Engineer: The target is a glycosyl hydrolase family 98 putative carbohydrate-binding module domain-containing protein from Caldicellulosiruptor, possibly just one domain of it.

Target sequence: MIREGSYYEFGFNSTDAVVNGKKFYKNIWWYDRAYKDRKFRLIYKLHGKYAKFQFKYGVLDSSGKGVRGAVRIYGDNELLGEYTCELYDDPKSATLNISGVNYLTVEFESLVDNGEKIYMSICDPLLIP

Starting minibinder: MKINLNDLFLFVIIGKKLLLIEKLKDPKGKIKLSDEEANKIAKKQKKKFPEEYKEIEEFLESQ

This is the structural model for those sequences.
Amino acid sequence: MIREGSYYEFGFNSTDAVVNGKKFYKNIWWYDRAYKDRKFRLIYKLHGKYAKFQFKYGVLDSSGKGVRGAVRIYGDNELLGEYTCELYDDPKSATLNISGVNYLTVEFESLVDNGEKIYMSICDPLLIP
Amino acid sequence: MKINLNDLFLFVIIGKKLLLIEKLKDPKGKIKLSDEEANKIAKKQKKKFPEEYKEIEEFLESQ
Repeated sequence: MIREGSYYEFGFNSTDAVVNGKKFYKNIWWYDRAYKDRKFRLIYKLHGKYAKFQFKYGVLDSSGKGVRGAVRIYGDNELLGEYTCELYDDPKSATLNISGVNYLTVEFESLVDNGEKIYMSICDPLLIP
Repeated sequence: MKINLNDLFLFVIIGKKLLLIEKLKDPKGKIKLSDEEANKIAKKQKKKFPEEYKEIEEFLESQ
């Protein structure tokens, strides 16, 4: 169970963000091995300037068999949305009320412990005043 | 006016460290960092951007 050569691997705006065959150029993605409690978090400072957050999400087709993950969105210290996705699910869309939110947190987590590759993404992420 | 999230100022949680990723209008490629590399970058960035780190650390501690 000891992981040699541990790395944090993530990226932005990549054509590699392919969810069940659909490509998204404007994206945030994360990669890890699918072990229990593997998480990745991004925090954006919004200054309370936006009313809505719209996005799509999914597990990327580059992932190994049987992977499943969670996407969680927090506004400041409040969970605003929690979503699950599996390899080969179609991309799903969400819209959240973020009025007054100063810090927006995006969290990815592996929900399986099978050691396969997991790639997850938030796609077309838009903030609407 | 709609804003793409990737155009904003952001922090990434890497292990127990905060890594400030300077916003790029259209960043490309992948970031791959060992824990050691992430620690070195976080130390340098905290010295370079002390107020930004103070602010986010206060937020995280209030949770």

Analyst: Every structure and outcome here is a computed view of the interface, with no laboratory measurement behind it.

Engineer: How would S34T in the binder change the interaction with the target?

Analyst: It is predicted to change little, so the starting design remains the running best. Serine and threonine both rest against target Y7 from this loop position, and the added methyl group finds no new partner.

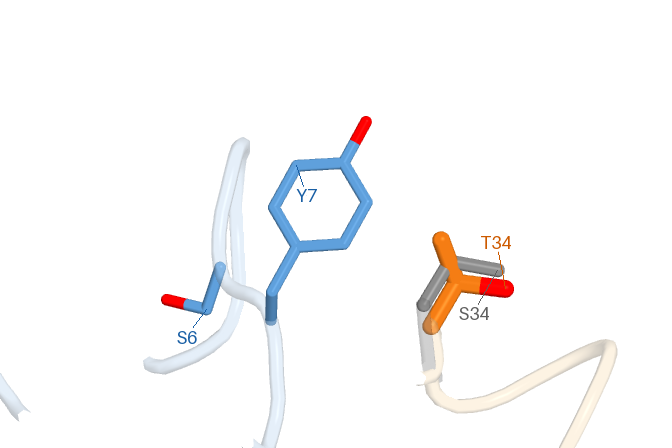
S34T beside target S6 and Y7, with the old side chain gray, the new one orange and target residues blue. Here and below, any dashes link polar atoms that lie close in one sampled model; only those that persist from model to model count as bonds in the text.

Engineer: Does a candidate with D26Q and Q63M lose or gain affinity relative to the running best?

Analyst: Neither, by the prediction. Binder loop position 26 has no lasting target contact with either side chain. At the binder's tail, methionine settles against target N77, which glutamine only grazed, but that brings no clear benefit.

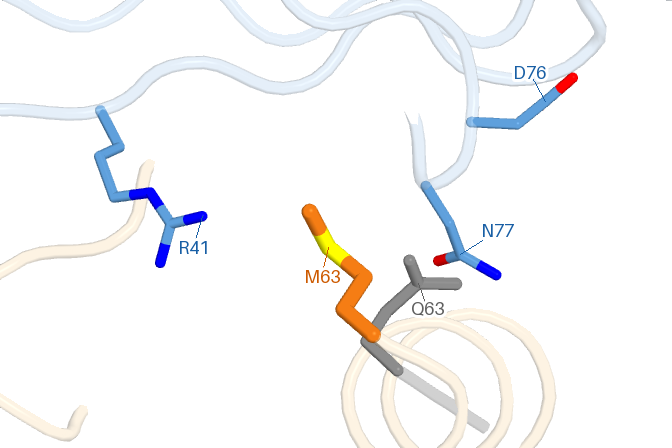
Q63M near target R41, D76 and N77.

Engineer: Do P27Y and K28E improve binding?

Analyst: No, the pair is predicted to be roughly neutral. Binder P27 lay against target F12, whereas the tyrosine hydrogen-bonds to target N13 through its backbone. Binder E28 also leans on that asparagine, which the lysine hardly reached. The loop seems to trade one modest contact for others.

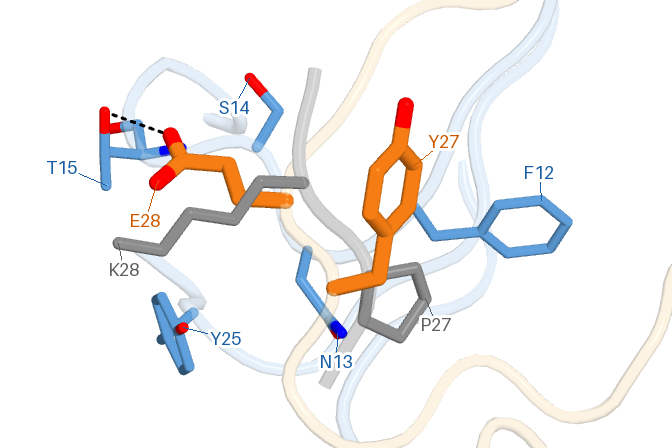
P27Y and K28E near target F12, N13 and Y25.

Engineer: After N4Y and D35E, does binding go down?

Analyst: No, predicted binding goes up, and this becomes the running best. Asparagine at binder loop position 4 only skimmed the target, while tyrosine lies against target K26, D124, P125 and L126. A broad ring suits the proline, leucine and lysine's hydrocarbon stem. In the binder's first helix, E35 gives up the hydrogen bond that aspartate made to target Y8. The tyrosine is therefore the likelier contributor, though the two are not separated.

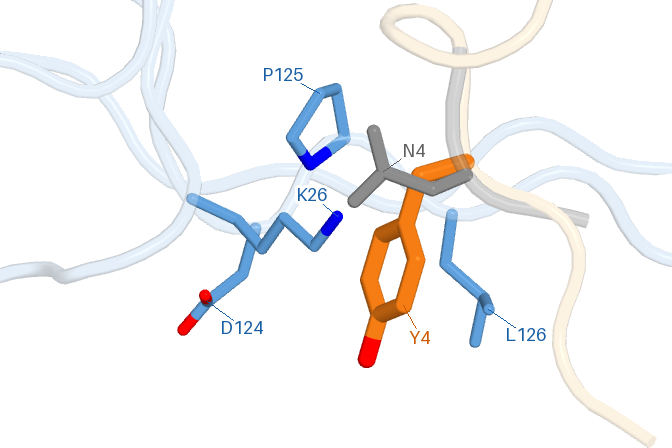
N4Y with target K26, D124, P125 and L126.

Engineer: What would L5N with D26Q do to the interaction?

Analyst: They are predicted to weaken it. Binder L5 fills a hydrophobic pocket of target I28, Y44, F53, L104, P125 and L127, and forms a backbone hydrogen bond with that proline. Asparagine holds none of this, and binder I3 loses its backbone pairing with target L127. Position 26 stays marginal, so a polar group poorly suited to the pocket is the probable cause.

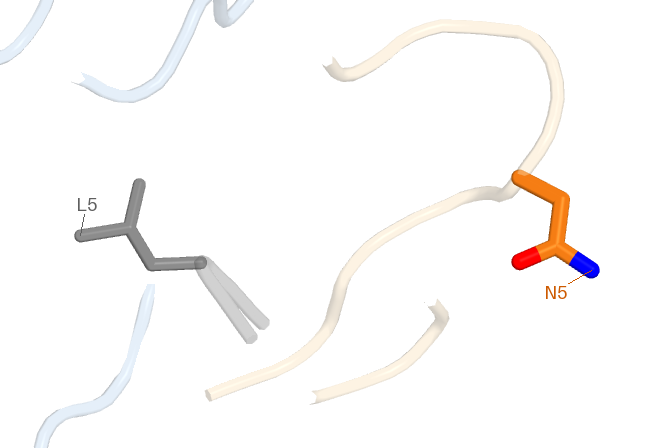
L5N, with the old binder laid onto the new pose and no target residue close enough to draw.

Engineer: Is affinity lost or gained with Q63S?

Analyst: No gain or loss is expected. In the running best, binder Q63 hydrogen-bonds to target N77, and the shorter serine scarcely reaches it. A bond at a chain end, probably exposed to water, appears to be worth little.

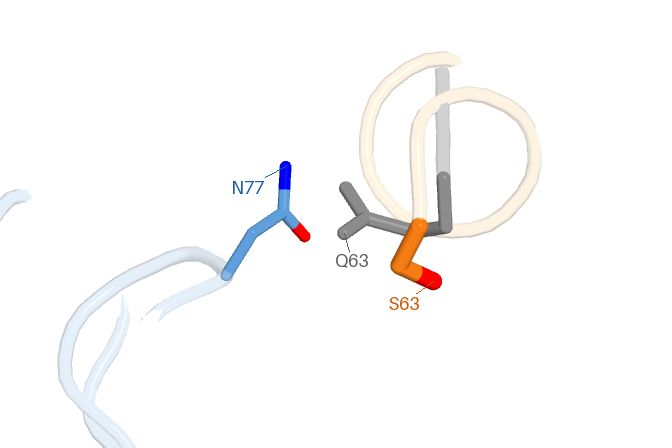
Q63S beside target N77.

Engineer: Does combining Y4N and Y53F improve binding?

Analyst: No, it makes predicted binding worse. Restoring asparagine gives up the ring's close fit against target K26, D124, P125 and L126. Position 53, in the binder's second helix, has no steady target contact either way. This supports the value of binder Y4, although Y53F could affect the binder's own fold.

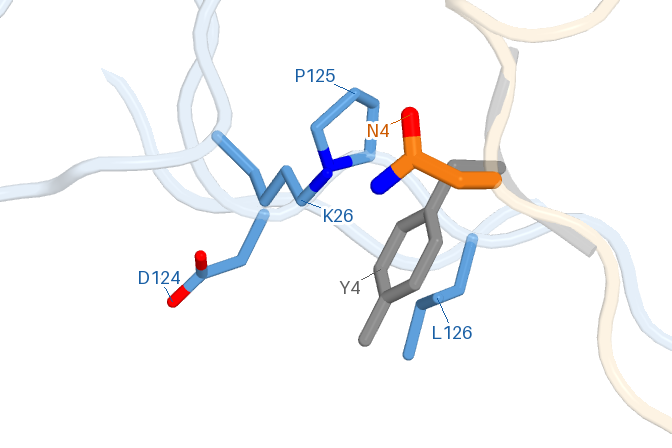
Y4N with target K26, D124, P125 and L126.

Engineer: With I21D and E55K, does binding drop?

Analyst: Yes, the predicted drop is large. Binder I21, on the second strand, loses its contact with target F10 on becoming aspartate. Binder E55, on the second helix, had a salt bridge to target K45 and a hydrogen bond to target Y103, and lysine keeps neither. Binder L10 and V12 lose aromatic partners too. Either charge in a hydrophobic patch or repulsion between lysines could be responsible.

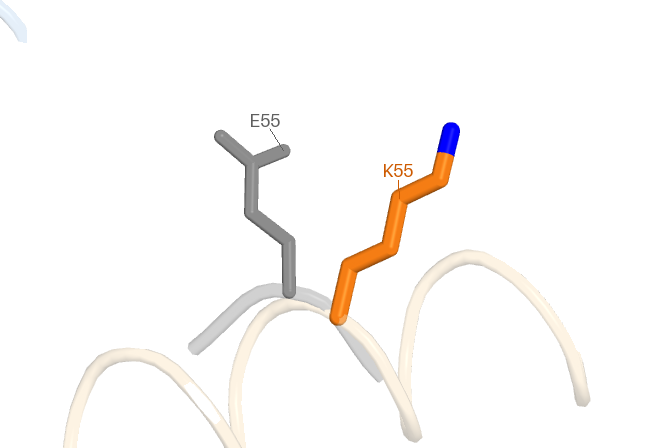
E55K, with the old binder laid onto the new pose and no target residue near enough to show.

Engineer: How would I14Q and K30M affect the interaction?

Analyst: They would weaken it, according to the prediction. On the binder's third strand, methionine keeps the lysine's contact with target W29 but cannot form its salt bridge to target E9. Binder K32 picks up that bridge, apparently without making good the loss. On the first strand, glutamine touches target Y8 and F40, but may suit those rings less than isoleucine does.

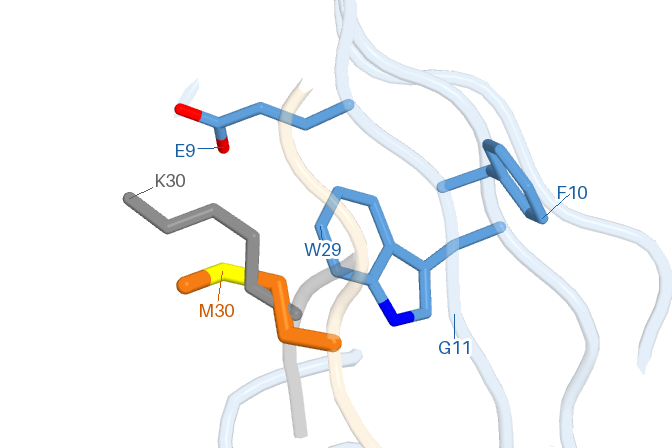
K30M near target E9 and W29.

Engineer: Does the candidate with L5F and L60S lose or gain affinity?

Analyst: It loses predicted affinity. Phenylalanine meets the same pocket residues as leucine, but the backbone hydrogen bond to target P125 disappears, and binder Y4 slips off target D124 and P125. The ring may be too bulky to let the loop sit properly. Binder L60 only brushed target I43, though serine there might also destabilize the second helix.

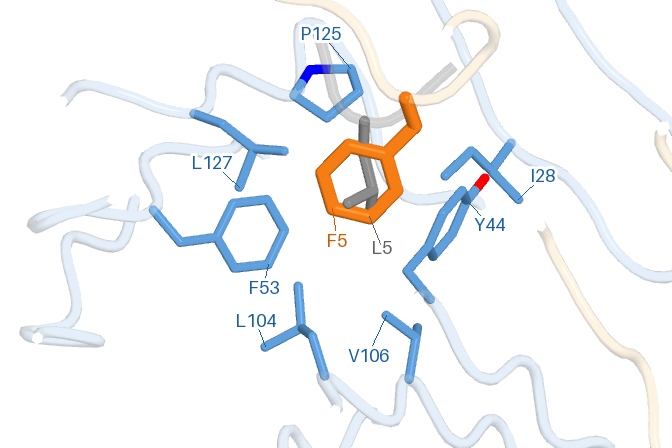
L5F among target I28, Y44, F53, L104, P125 and L127.

Engineer: Does L33I improve binding?

Analyst: Yes, in the prediction, and it is carried forward as the running best. Both residues make the same backbone hydrogen bond from the binder's third strand to target Y8, so the contacts don't explain the gain. Isoleucine branches close to the backbone and favors strands, which may steady the pairing.

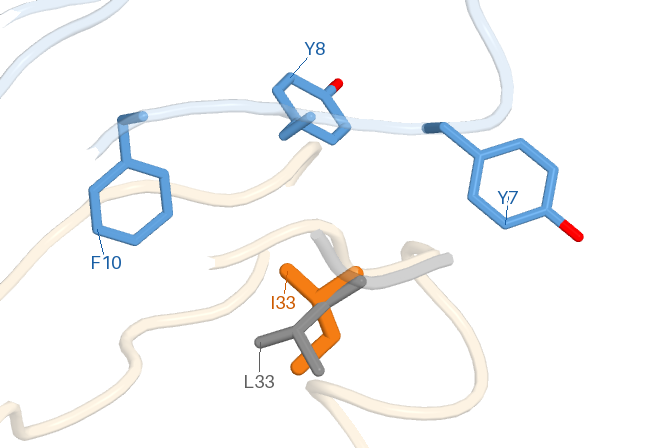
L33I beside target Y7, Y8 and F10.

Engineer: Does binding fall after I31V?

Analyst: No, predicted binding stays level, and isoleucine is retained. Valine preserves this strand position's backbone bond and side-chain contact with target F10. It has the same branching, and the missing carbon seems dispensable.

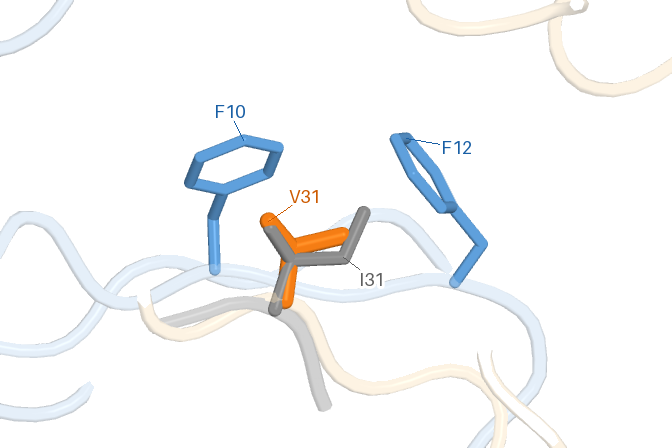
I31V with target F10 and F12.

Engineer: How would G15I together with I33F change the interaction?

Analyst: They are predicted to weaken it greatly. Binder G15, just past the first strand, loses its backbone hydrogen bond to target Y8 as isoleucine. The third strand also slides by two residues: binder position 33 pairs with target F10 instead of Y8, and binder I31 with target F12. Either added bulk could force this shift, which also breaks binder K30's salt bridge.

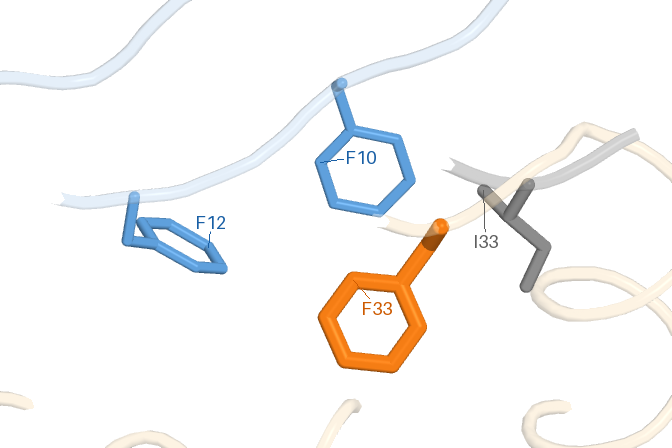
I33F near target F10 and F12, with the old binder laid onto the new pose.

Engineer: Do S34T and I56M bring a loss or a gain in affinity?

Analyst: A predicted gain, and both enter the running best. Threonine now touches target G5 as well as Y7. On the binder's second helix, methionine covers target I43 and Y103 as isoleucine did, while binder E55 loses contact with that tyrosine. Elsewhere, binder D7 gains a salt bridge to target K26. Methionine's flexibility and suitability for helices may help. S34T alone was neutral, but on an earlier background, so the credit remains uncertain.

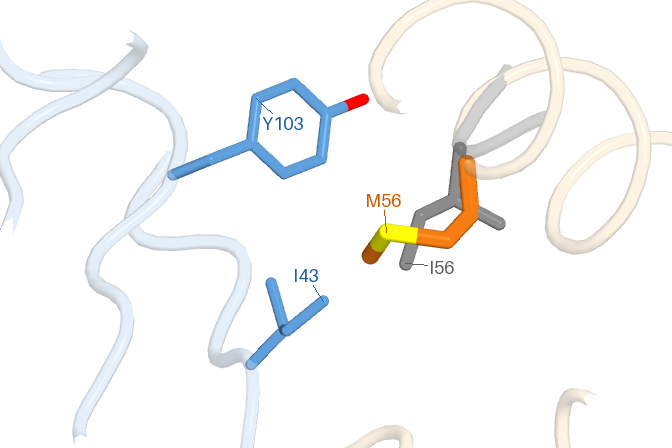
I56M against target I43 and Y103.

Engineer: Is binding improved by Y4F and F59L?

Analyst: No, predicted binding is far worse. Binder F4 keeps all four of the tyrosine's partners, though it lacks the hydroxyl. On the second helix, leucine still meets target Y103 but loses the phenylalanine's contact with target D76. The hydroxyl or the larger ring may matter, but these small contact changes don't account for so large a fall.

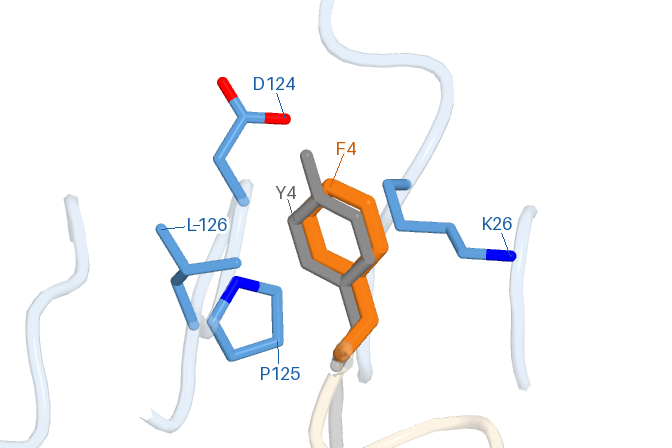
Y4F with target K26, D124, P125 and L126.

Engineer: Does binding decline with E35M?

Analyst: Yes, sharply, in the prediction. Glutamate and methionine both only graze target S6 and Y8, so local contacts offer little explanation. Elsewhere, binder D7 loses its salt bridge and binder G29 its backbone bond to target F12. An acidic residue at the start of the first helix may help hold the binder's shape.

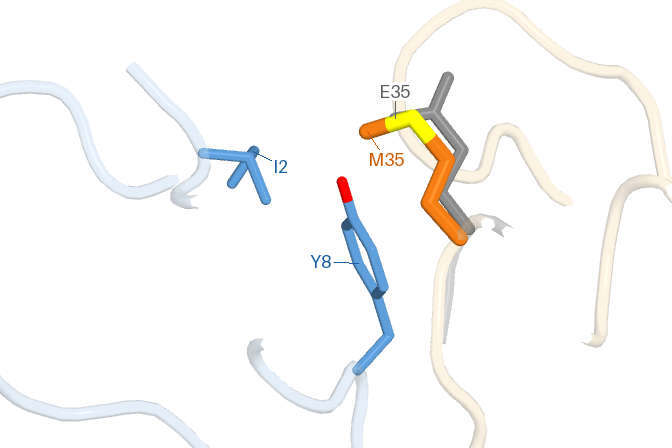
E35M near target I2 and Y8.

Engineer: What would L10Y and S62Y do to the interaction?

Analyst: The prediction is that they weaken it. On the binder's first strand, tyrosine meets target F12, L42 and Y44 just as leucine did, and position 62 only skims target N77 either way. The contacts reveal no clear cause, though a larger, partly polar ring may fit that hydrophobic site poorly.

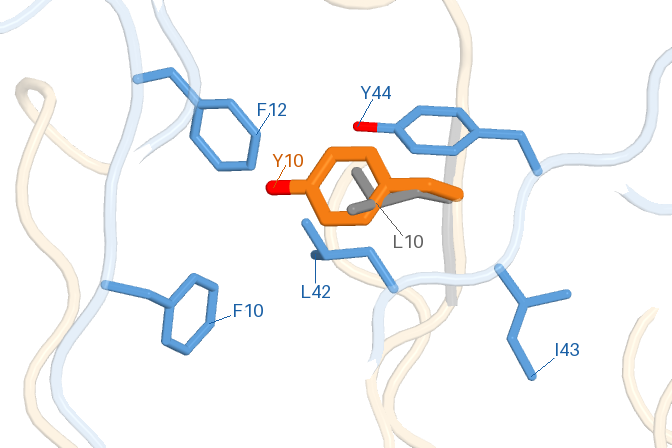
L10Y among target F10, F12, L42 and Y44.

Engineer: With P27Q and K30F, is affinity lost or gained?

Analyst: Predicted affinity is lost. Binder position 27 stays peripheral. Phenylalanine at binder position 30 keeps target W29 but loses target E9, as methionine did. Both candidates changed a second residue, yet their shared decline suggests that the lysine's charge matters.

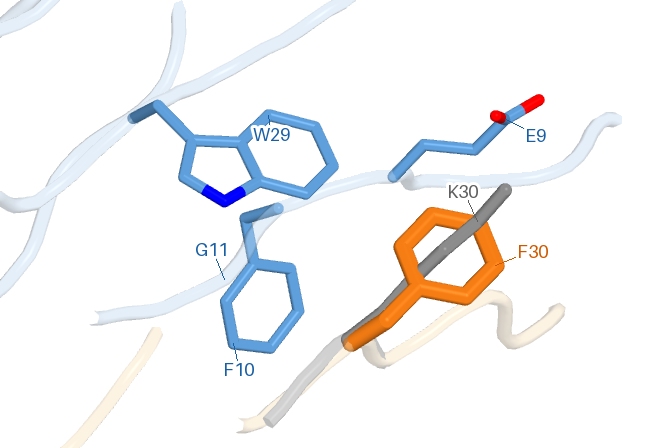
K30F near target E9 and W29.

Engineer: Which design is best overall?

Analyst: The one carrying N4Y, L33I, S34T, D35E and I56M. Its predicted binding is far better than the start's, and its modelled interface is confident.

Final sequence: MKIYLNDLFLFVIIGKKLLLIEKLKDPKGKIKITEEEANKIAKKQKKKFPEEYKEMEEFLESQ

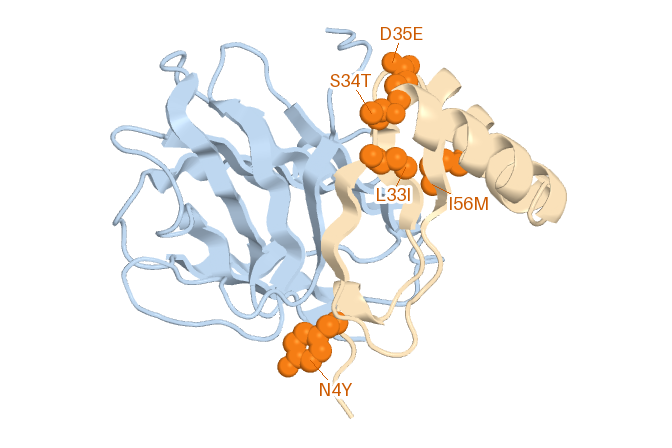
The final complex, with the target pale blue, the binder pale orange and side chains that differ from the start as orange spheres.

Engineer: What does this target want from a binder?

Analyst: The predictions favor backbone pairing on two target strands, with hydrophobic side chains alongside. Binder F11 and I13 pair with target I43 and R41, while binder G29, I31 and I33 pair with target F12, F10 and Y8. Isoleucine is favored at binder position 33, and valine also serves at 31. In the opening loop, leucine at 5 fills the pocket and tyrosine at 4 covers the patch around target P125. Binder M56 and F59 lie over target Y103. Charge appears useful at binder K30, facing target E9, and binder E55, facing target K45, and glutamate is clearly preferred to methionine at binder position 35.

The predictions argue against polar residues at binder positions 5, 14 and 21, extra bulk at 5, 10, 15 and 33, removing those charges, and trimming the side chains at 4 and 59. Most of these warnings come from paired substitutions, so individual blame is tentative. Binder positions 26 to 28 and 63 look more tolerant.